# Designing a nanobody against a Bacillus TRAG family protein

Target, a TRAG family protein from Bacillus (possibly one domain): MESATNLLAGIILYLNQRHGNLYYLDLEKVREFVQQAKEKDPYLLELSELLKKDHPAYQMFSVLALSAKETRQGTISTLLRILDEQQEQYEKLEKQREYLGFQY

Starting nanobody, numbered sequentially along its chain: EVQLVESGGGLVQPGGSLRLSCTTSTSIAGLLMIGWYRQAPGKQRELVASILNGGNKYYADSMKGRFTISRDNARNTVFLEMNNLTTEDTAVYYCNANRLVGMIRLRIYWGQGTQVTVSS

In silico complex, binder last:
């Protein structure tokens, strides 16, 4: 989904700038960010007001925050589903890898 | 492991232009995002421009119209064309890339940086 992809990109760009010496970012941290946006309806608007207007995340967060609630919550839920599915697949593969590791 | 090598920095007069290049050791198609950040002395590192895998481009708003990011997938290279430079653009410019690793983690790569100095 294009809107969910744009939201993800905005979060990554924001976190990269805020924590510019990171070499890894667990998607669980991204998920926690997205969950806050789901639970606090004004969260994206409030966050956009803290950003400088020239940051690309400002545009992404403010456009989504000003959209209809159903569209905003639909985009957030789509991104959460994607992140949850990715985590479930990881957990499956880690269980398989641990089984194979015991055999070696 | 992904290596990022920047080039194209240097000394330029105000109003001038430079083109930065970032060459990757892997296919750009395998990266989630690749782009440019910069850091001036005593300031925090800030986003300049970035390209997503799908081709969408993101710029800090103050860079729009002056800076253009582009990519050449065949040469594994991302470019930043900088026009109408001012002394405020003086900084070390870093190439940055993100790749999804192990399905749940983004690996973040930084180049060593290239110095851009705008001075009369």
């Amino acid at each position: 989904m294009e809107s969910a992809t744009n939201l993800l990109a905005g979060i990554i760009l924001y976190l990269n700038q805020r924590h510019g010496n990171l070499y890894y970012l667990d998607l669980e941290k991204v998920r926690e960010f997205v969950q806050q946006a789901k639970e606090k309806d004004p969260y994206l608007l409030e966050l956009s007001e803290l950003l400088k207007k020239d940051h690309p995340a400002y545009q992404m967060f403010s456009v989504l925050a000003l959209s209809a609630k159903e569209t905003r919550q639909g985009t957030i839920s789509t991104l959460l589903r994607i992140l949850d599915e990715q985590q479930e697949q990881y957990e499956k593969l880690e269980k398989q890898r641990e089984y194979l590791g015991f055999q070696y | 492991e992904v290596q990022l090598v920047e080039s194209g920095g240097g000394l330029v007069q105000p109003g001038g232009s430079l083109r930065l290049s970032c060459t990757t050791s892997t296919s750009i198609a395998g990266l989630l995002m690749i782009g440019w950040y910069r850091q001036a002395p005593g300031k925090q590192r800030e986003l300049v421009a970035s390209i997503l895998n799908g081709g969408n481009k993101y710029y800090a708003d103050s860079m729009k119209g002056r800076f253009t990011i582009s990519r050449d997938n065949a040469r594994n290279t991302v470019f930043l064309e900088m026009n109408n430079l001012t002394t405020e653009d003086t900084a070390v410019y870093y190439c940055n890339a993100n790749r999804l690793v192990g399905m749940i983690r983004l690996r973040i790569y930084w180049g060593q940086g290239t110095q851009v100095t705008v001075s009369s």

All structures and binding effects described here were computed rather than measured.

## The CDR2 and CDR3 loops

The first mutant changed tyrosine 58 to methionine in CDR2, and valine 101 to arginine and isoleucine 104 to leucine in CDR3. The starting nanobody had no reliable pose from which to read their contacts. The mutant ranked lower and was dropped. Its placement was also uncertain, leaving the decline unexplained.

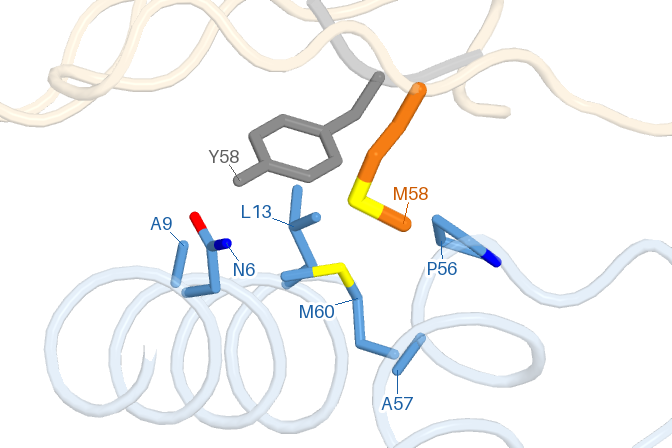
Tyrosine 58 to methionine near target Asn6, Ala9, Leu13 and Met60, with the old side chain gray, the new one orange and target residues blue. Here and below, any dashes link polar atoms that lie close in one sampled model; the description keeps to bonds found in a majority of the models.

Next, tyrosine 59 to glycine removed a CDR2 ring whose contacts were likewise unknown. The predicted effect was positive, and this mutant became the running best. The nanobody now had a defined pose, yet Gly59 made no consistent contact with the target. The benefit was presumably indirect, perhaps through glycine's greater backbone freedom.

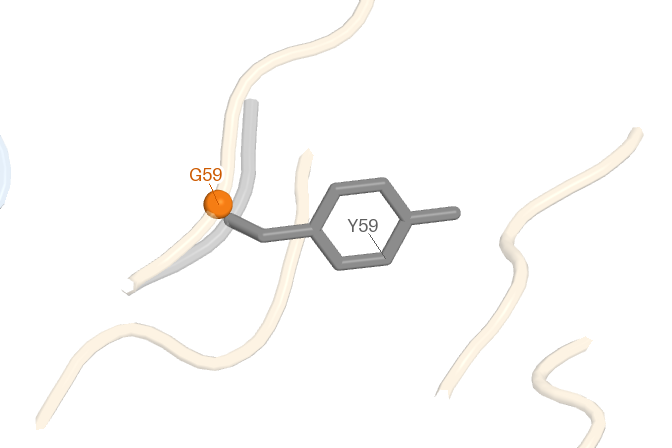
Tyrosine 59 to glycine, with no target residue near enough to draw.

## CDR3 and the target strand

Leucine 106 to asparagine altered a CDR3 residue that lay against target Ile12 and Leu25 and shared a backbone hydrogen bond with Leu25. The mutation was expected to reduce affinity greatly and was discarded. The pose became uncertain, probably because a polar amide was a poor partner for these hydrocarbon side chains.

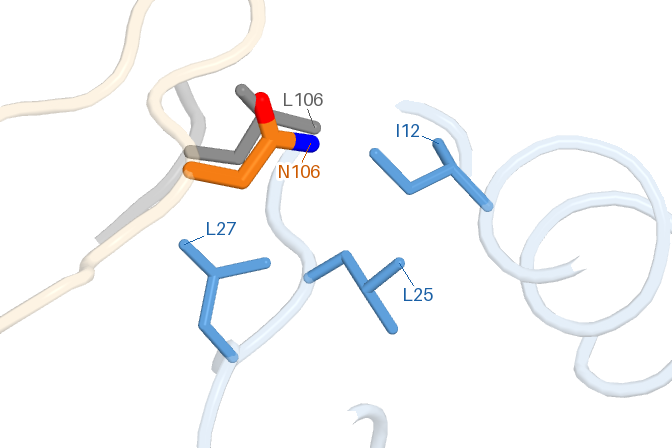
Leucine 106 to asparagine beside target Ile12, Leu25 and Leu27.

The neighboring CDR3 residue rested on target Tyr24 and formed a salt bridge with target Asp26. Changing it, arginine 105 to leucine, had a strongly negative predicted effect, so arginine stayed. No dependable pose remained. Leucine cannot pair with a carboxylate, suggesting that the charge helped to anchor the loop.

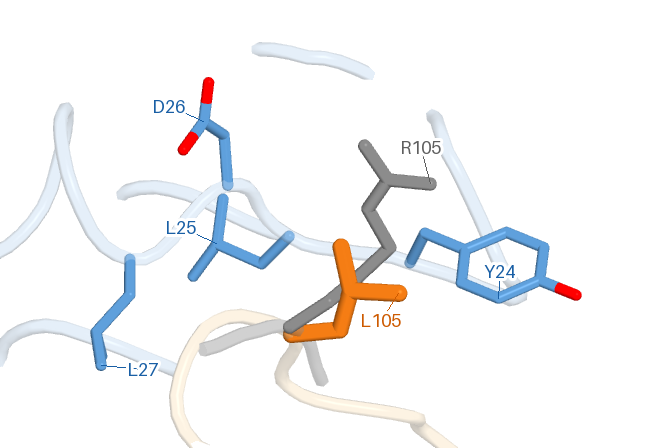
Arginine 105 to leucine beside target Tyr24, Leu25, Asp26 and Leu27.

Leucine 106 to tyrosine placed an aromatic ring where leucine had met target Ile12 and Leu25. This mutant was inferior by the score and was set aside. It could not be positioned reliably; tyrosine's hydroxyl may have been difficult to accommodate in these nonpolar surroundings.

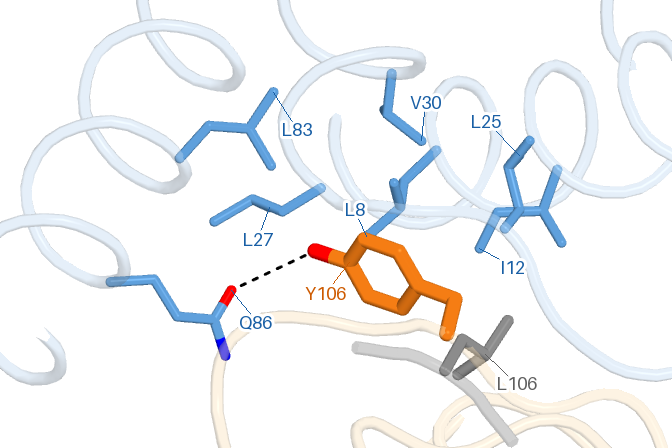
Leucine 106 to tyrosine among target Leu8, Ile12, Leu25, Leu27, Val30 and Leu83.

A triple mutant combined tyrosine 58 to histidine, asparagine 98 to glutamate and arginine 107 to isoleucine. Tyr58 had hydrogen-bonded to target Asn6 and covered Ala9, Leu13 and Met60. In CDR3, Asn98 had grazed target Ile12, and Arg107 had brushed target Tyr23 and Tyr24. The mutant ranked far lower and was rejected. Its pose was unresolved, and no single mutation could be blamed.

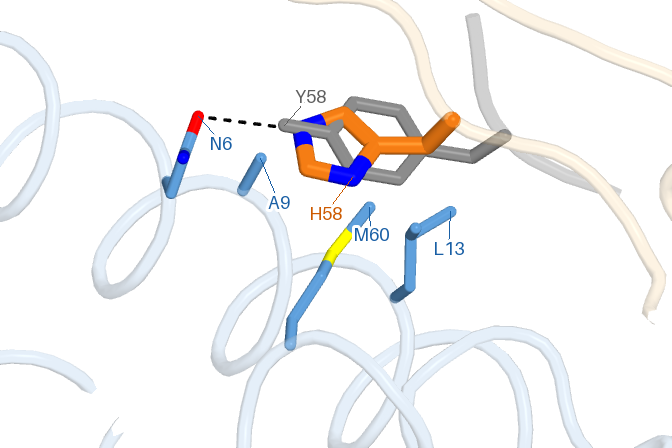
Tyrosine 58 to histidine near target Asn6, Ala9, Leu13 and Met60.

Methionine 103 to isoleucine, isoleucine 104 to leucine and arginine 107 to asparagine came together in CDR3. Met103 had lain along target Gln86, Gln89, Tyr90 and Leu93, with a backbone hydrogen bond to Gln86. Ile104 had touched target Gln87 and Tyr90 and bonded to the Leu27 backbone, while Arg107 made only glancing contacts. The predicted effect was neutral, leaving the running best unchanged.

Ile103 merely skimmed target Gln87, Leu104 kept its backbone bond and met target Leu27 and Arg31, and Asn107 settled on target Tyr24. The binder's Arg105 lost its salt bridge, but Leu32 and Asn98 gained packing on target Ile12. Gains apparently offset losses.

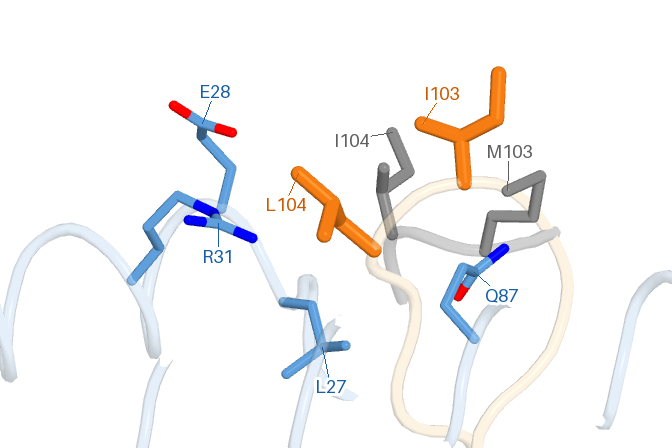
Isoleucine 104 to leucine and methionine 103 to isoleucine near target Leu27, Glu28, Arg31 and Gln87, with the old binder superimposed on the new pose.

Asparagine 98 to valine, at the residue that grazed target Ile12, ranked about level with the running best and was not kept. Val98 only brushed target Ile12 and Asn16, so its hydrophobic surface probably had little to bury against.

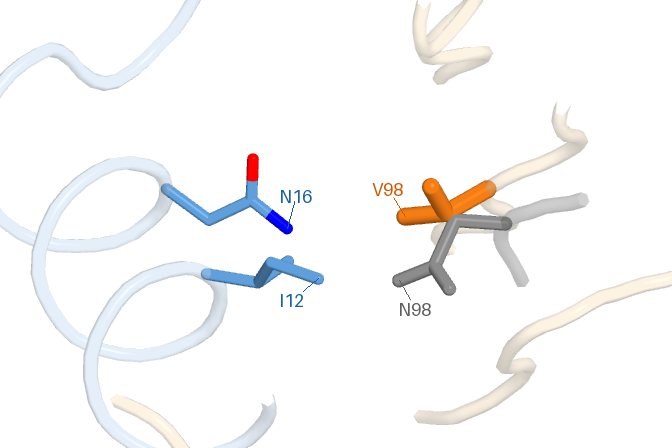
Asparagine 98 to valine near target Ile12 and Asn16.

Isoleucine 108 to phenylalanine enlarged a CDR3 residue that contacted target Leu22, Tyr23 and Tyr24 and bonded to the Tyr23 backbone. This was expected to enhance affinity substantially, and the mutant became the running best. Phe108 kept those contacts and also reached target Ile12, Asn16 and Leu25, while the binder's Trp110 met target Asn21. The ring probably filled space between helix and strand that isoleucine had left open.

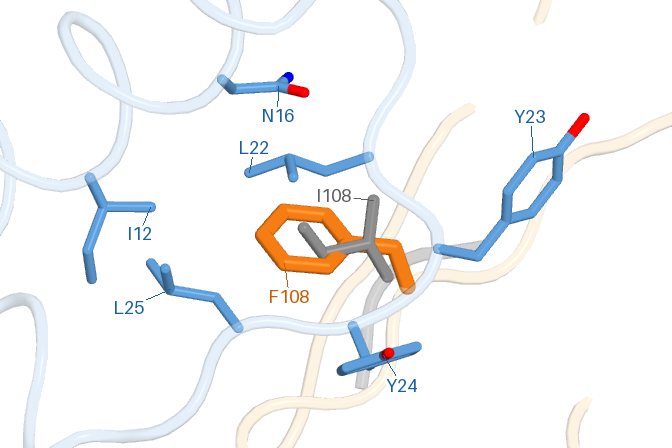
Isoleucine 108 to phenylalanine among target Ile12, Asn16, Leu22, Tyr23, Tyr24 and Leu25.

## The hydrophobic surface between the target helices

Leucine 106 to tryptophan replaced a side chain that now touched target Ile12, Leu25 and Leu27. The mutant was neither superior nor inferior by the score and was not adopted. Trp106 retained the backbone bond and extended to target Leu8, Val30 and Leu83, but the binder's Phe108 lost touch with target Tyr24 and Leu25. The site evidently had room for a large, mostly nonpolar ring, though possibly at a neighbor's expense.

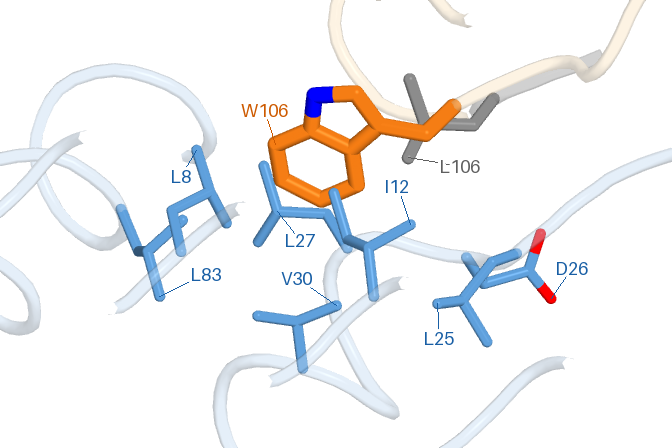
Leucine 106 to tryptophan among target Leu8, Ile12, Leu25, Leu27, Val30 and Leu83.

Leucine 100 to tryptophan enlarged another CDR3 residue, one resting on target Leu27. Predicted affinity hardly changed, and leucine remained. Trp100 added contact with target Gln86, but the binder's Met103 left target Leu93 and its Leu106 left target Leu27. The extra bulk seemed to redistribute the packing without improving it.

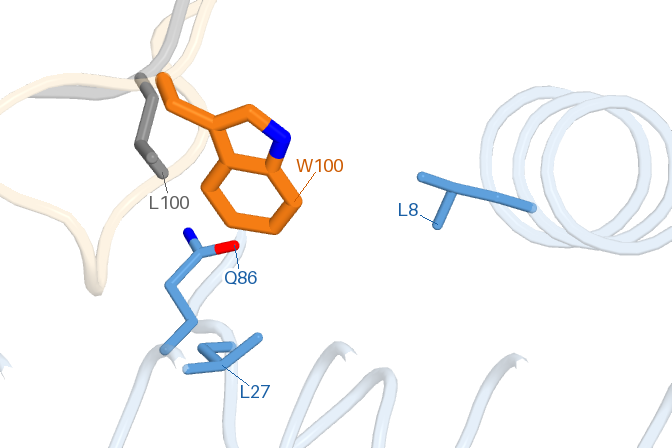
Leucine 100 to tryptophan near target Leu8, Leu27 and Gln86.

Leucine 52 to threonine, tyrosine 58 to methionine and phenylalanine 108 to arginine were then combined. Leu52, in CDR2, had touched target Ala9, Tyr58 had engaged target Asn6 and Met60, and Phe108 had spanned helix and strand. The predicted effect was sharply negative, and the mutant was abandoned. It lacked a credible pose. Placing a charge beside target Ile12 and Leu25 was a plausible cause, although that mutation was not tested alone.

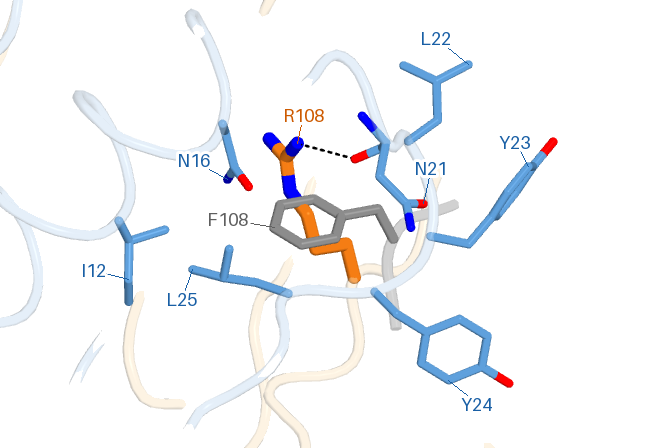
Phenylalanine 108 to arginine near target Ile12, Asn16, Leu22, Tyr23, Tyr24 and Leu25.

Another mutant joined leucine 52 to valine and asparagine 56 to threonine, both in CDR2, with leucine 106 to tryptophan. Leu52 had contacted target Ala9, Asn56 had hydrogen-bonded to target Asn6, and Leu106 had touched target Ile12, Leu25 and Leu27. The mutant ranked higher, and all three mutations entered the running best.

Val52 covered target Thr5 as well as Ala9, Thr56 hydrogen-bonded to target Glu2 and Asn6, and Trp106 again reached target Leu8, Val30 and Leu83. The binder's Tyr58 lost its bond to target Asn6. Since tryptophan alone had been neutral, the gain probably required one or both CDR2 mutations, whose compact, branched side chains may have fitted the helix more closely.

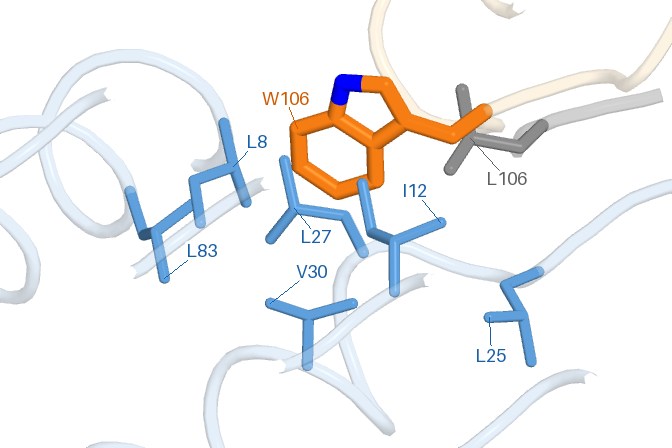
Leucine 106 to tryptophan surrounded by target Leu8, Ile12, Leu25, Leu27, Val30 and Leu83.

## The N-terminal helix and the adjoining strand

Phenylalanine 108 to tyrosine added a hydroxyl to the ring lying on target Ile12 and Asn16. The mutant was far inferior by the score, so phenylalanine was retained. Tyr108 made the same contacts, including the backbone bond to target Tyr23, so these did not explain the loss. Burying the hydroxyl without a partner was one possibility.

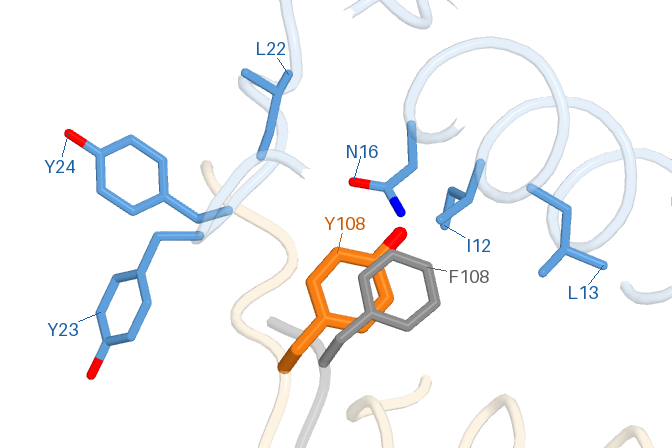
Phenylalanine 108 to tyrosine near target Ile12, Leu13, Asn16, Leu22, Tyr23 and Tyr24.

Methionine 33 to glutamate, tyrosine 58 to glutamine and leucine 100 to isoleucine involved all three loops. Met33, in CDR1, had covered target Ala9, Ile12 and Leu13; Tyr58 had touched target Leu13 and Met60; and Leu100 had met target Gln86. Together they were expected to reduce affinity severely and were discarded. Glu33 kept only target Leu13, Gln58 skimmed target Pro56 and Gln59, and Ile100 had no lasting contact. Polar groups probably suited this hydrophobic face poorly, but the individual effects could not be separated.

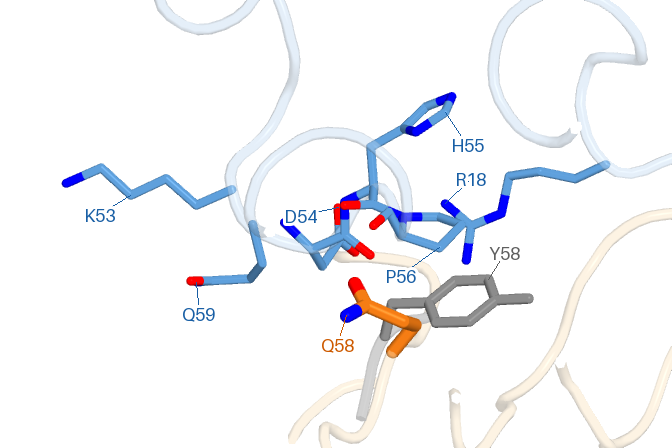
Tyrosine 58 to glutamine near target Arg18, Lys53, Asp54, His55, Pro56 and Gln59, with the old binder superimposed on the new pose.

Tyrosine 58 to phenylalanine removed only the hydroxyl from the ring against target Leu13 and Met60. The predicted effect was negligible, and tyrosine stayed. Phe58 preserved both contacts, suggesting that the hydroxyl was dispensable in this design.

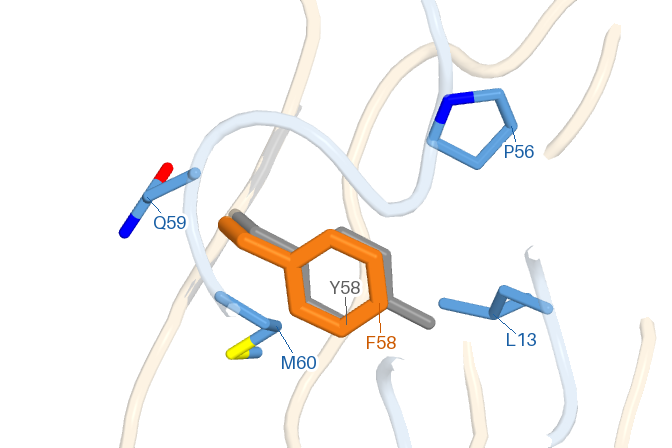
Tyrosine 58 to phenylalanine near target Leu13, Pro56, Gln59 and Met60.

Leucine 32 to alanine shortened a CDR1 side chain that sat on target Leu8 and Ala9. This mutant ranked much lower and was dropped. Ala32 made no persistent contact, and the binder's Met33 lost target Ile12. A methyl group was apparently too short to support this patch.

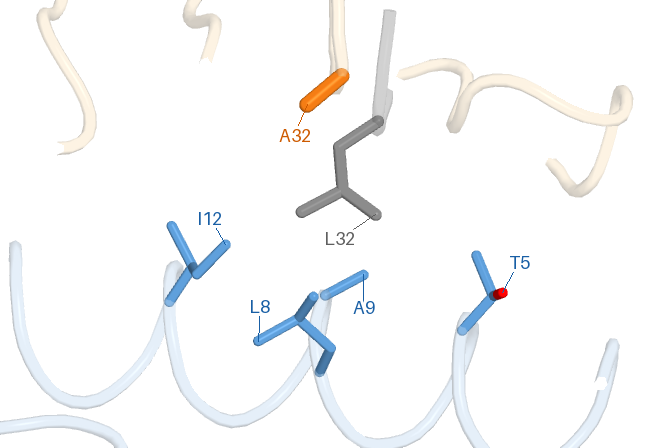
Leucine 32 to alanine near target Thr5, Leu8, Ala9 and Ile12.

Tryptophan 106 to serine removed the ring nestled among target Leu8, Ile12, Leu27, Val30 and Leu83. A large reduction in affinity was expected, so tryptophan remained. Ser106 kept the backbone bond to target Leu25 but packed only against Ile12, and the binder's Arg105 lost its salt bridge. The small polar residue probably left the pocket unfilled and loosened the loop.

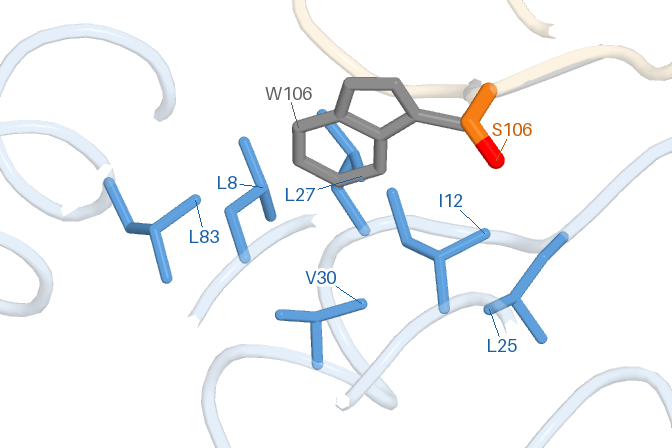
Tryptophan 106 to serine among target Leu8, Ile12, Leu25, Leu27, Val30 and Leu83.

Valine 52 to histidine and asparagine 53 to leucine in CDR2 accompanied arginine 105 to valine. Val52 had covered target Thr5 and Ala9, Asn53 had grazed Thr5, and Arg105 had lain on target Tyr24 and paired with Asp26. The predicted effect was strongly negative, and none was kept. The pose was again uncertain, as when arginine had been replaced alone, although the CDR2 mutations may have contributed.

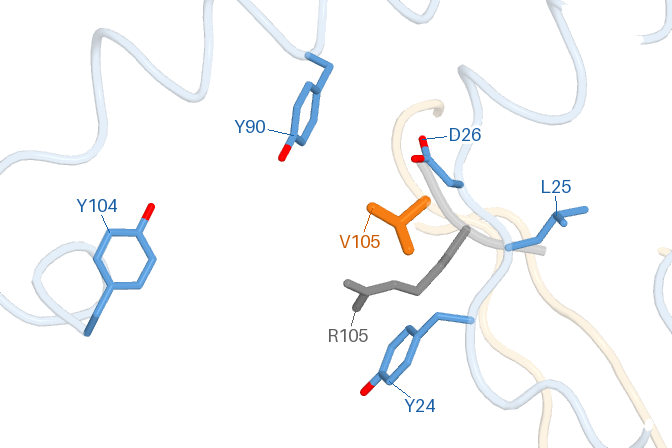
Arginine 105 to valine near target Tyr24, Leu25, Asp26, Tyr90 and Tyr104.

## The interface as a whole

The best design carried Val52, Thr56, Gly59, Trp106 and Phe108. It ranked far higher than the start and had a confidently predicted interface.

Final nanobody: EVQLVESGGGLVQPGGSLRLSCTTSTSIAGLLMIGWYRQAPGKQRELVASIVNGGTKYGADSMKGRFTISRDNARNTVFLEMNNLTTEDTAVYYCNANRLVGMIRWRFYWGQGTQVTVSS

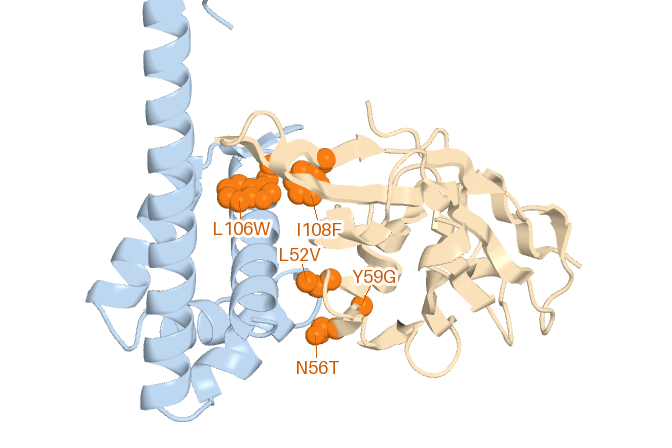
The final complex, with the target pale blue, the binder pale orange and the side chains that differ from the start as orange spheres.

The predictions favored a CDR3 whose backbone at 104, 106 and 108 hydrogen-bonded to target Leu27, Leu25 and Tyr23. Binder position 106 needed a substantial hydrophobic side chain, leucine or tryptophan, and position 108 did best with phenylalanine against target Ile12 and Asn16. Arginine was favored at 105, opposite target Asp26. Met103 and Ile104 added packing around target Tyr90, though they were replaceable in one combination.

Along the target's N-terminal helix, the models favored nonpolar cover from the binder's Leu32, Met33 and Val52, a hydrogen-bonding Thr56, and either tyrosine or phenylalanine at 58. Of these, only Leu32 and the ring at 58 were probed singly. Glycine at 59 helped without steady contact.

The predictions argued against asparagine, serine or tyrosine at binder position 106, tyrosine at 108, shortening Leu32 and replacing Arg105 with an aliphatic residue. Extra hydrophobic surface at 98 or 100 brought no predicted benefit.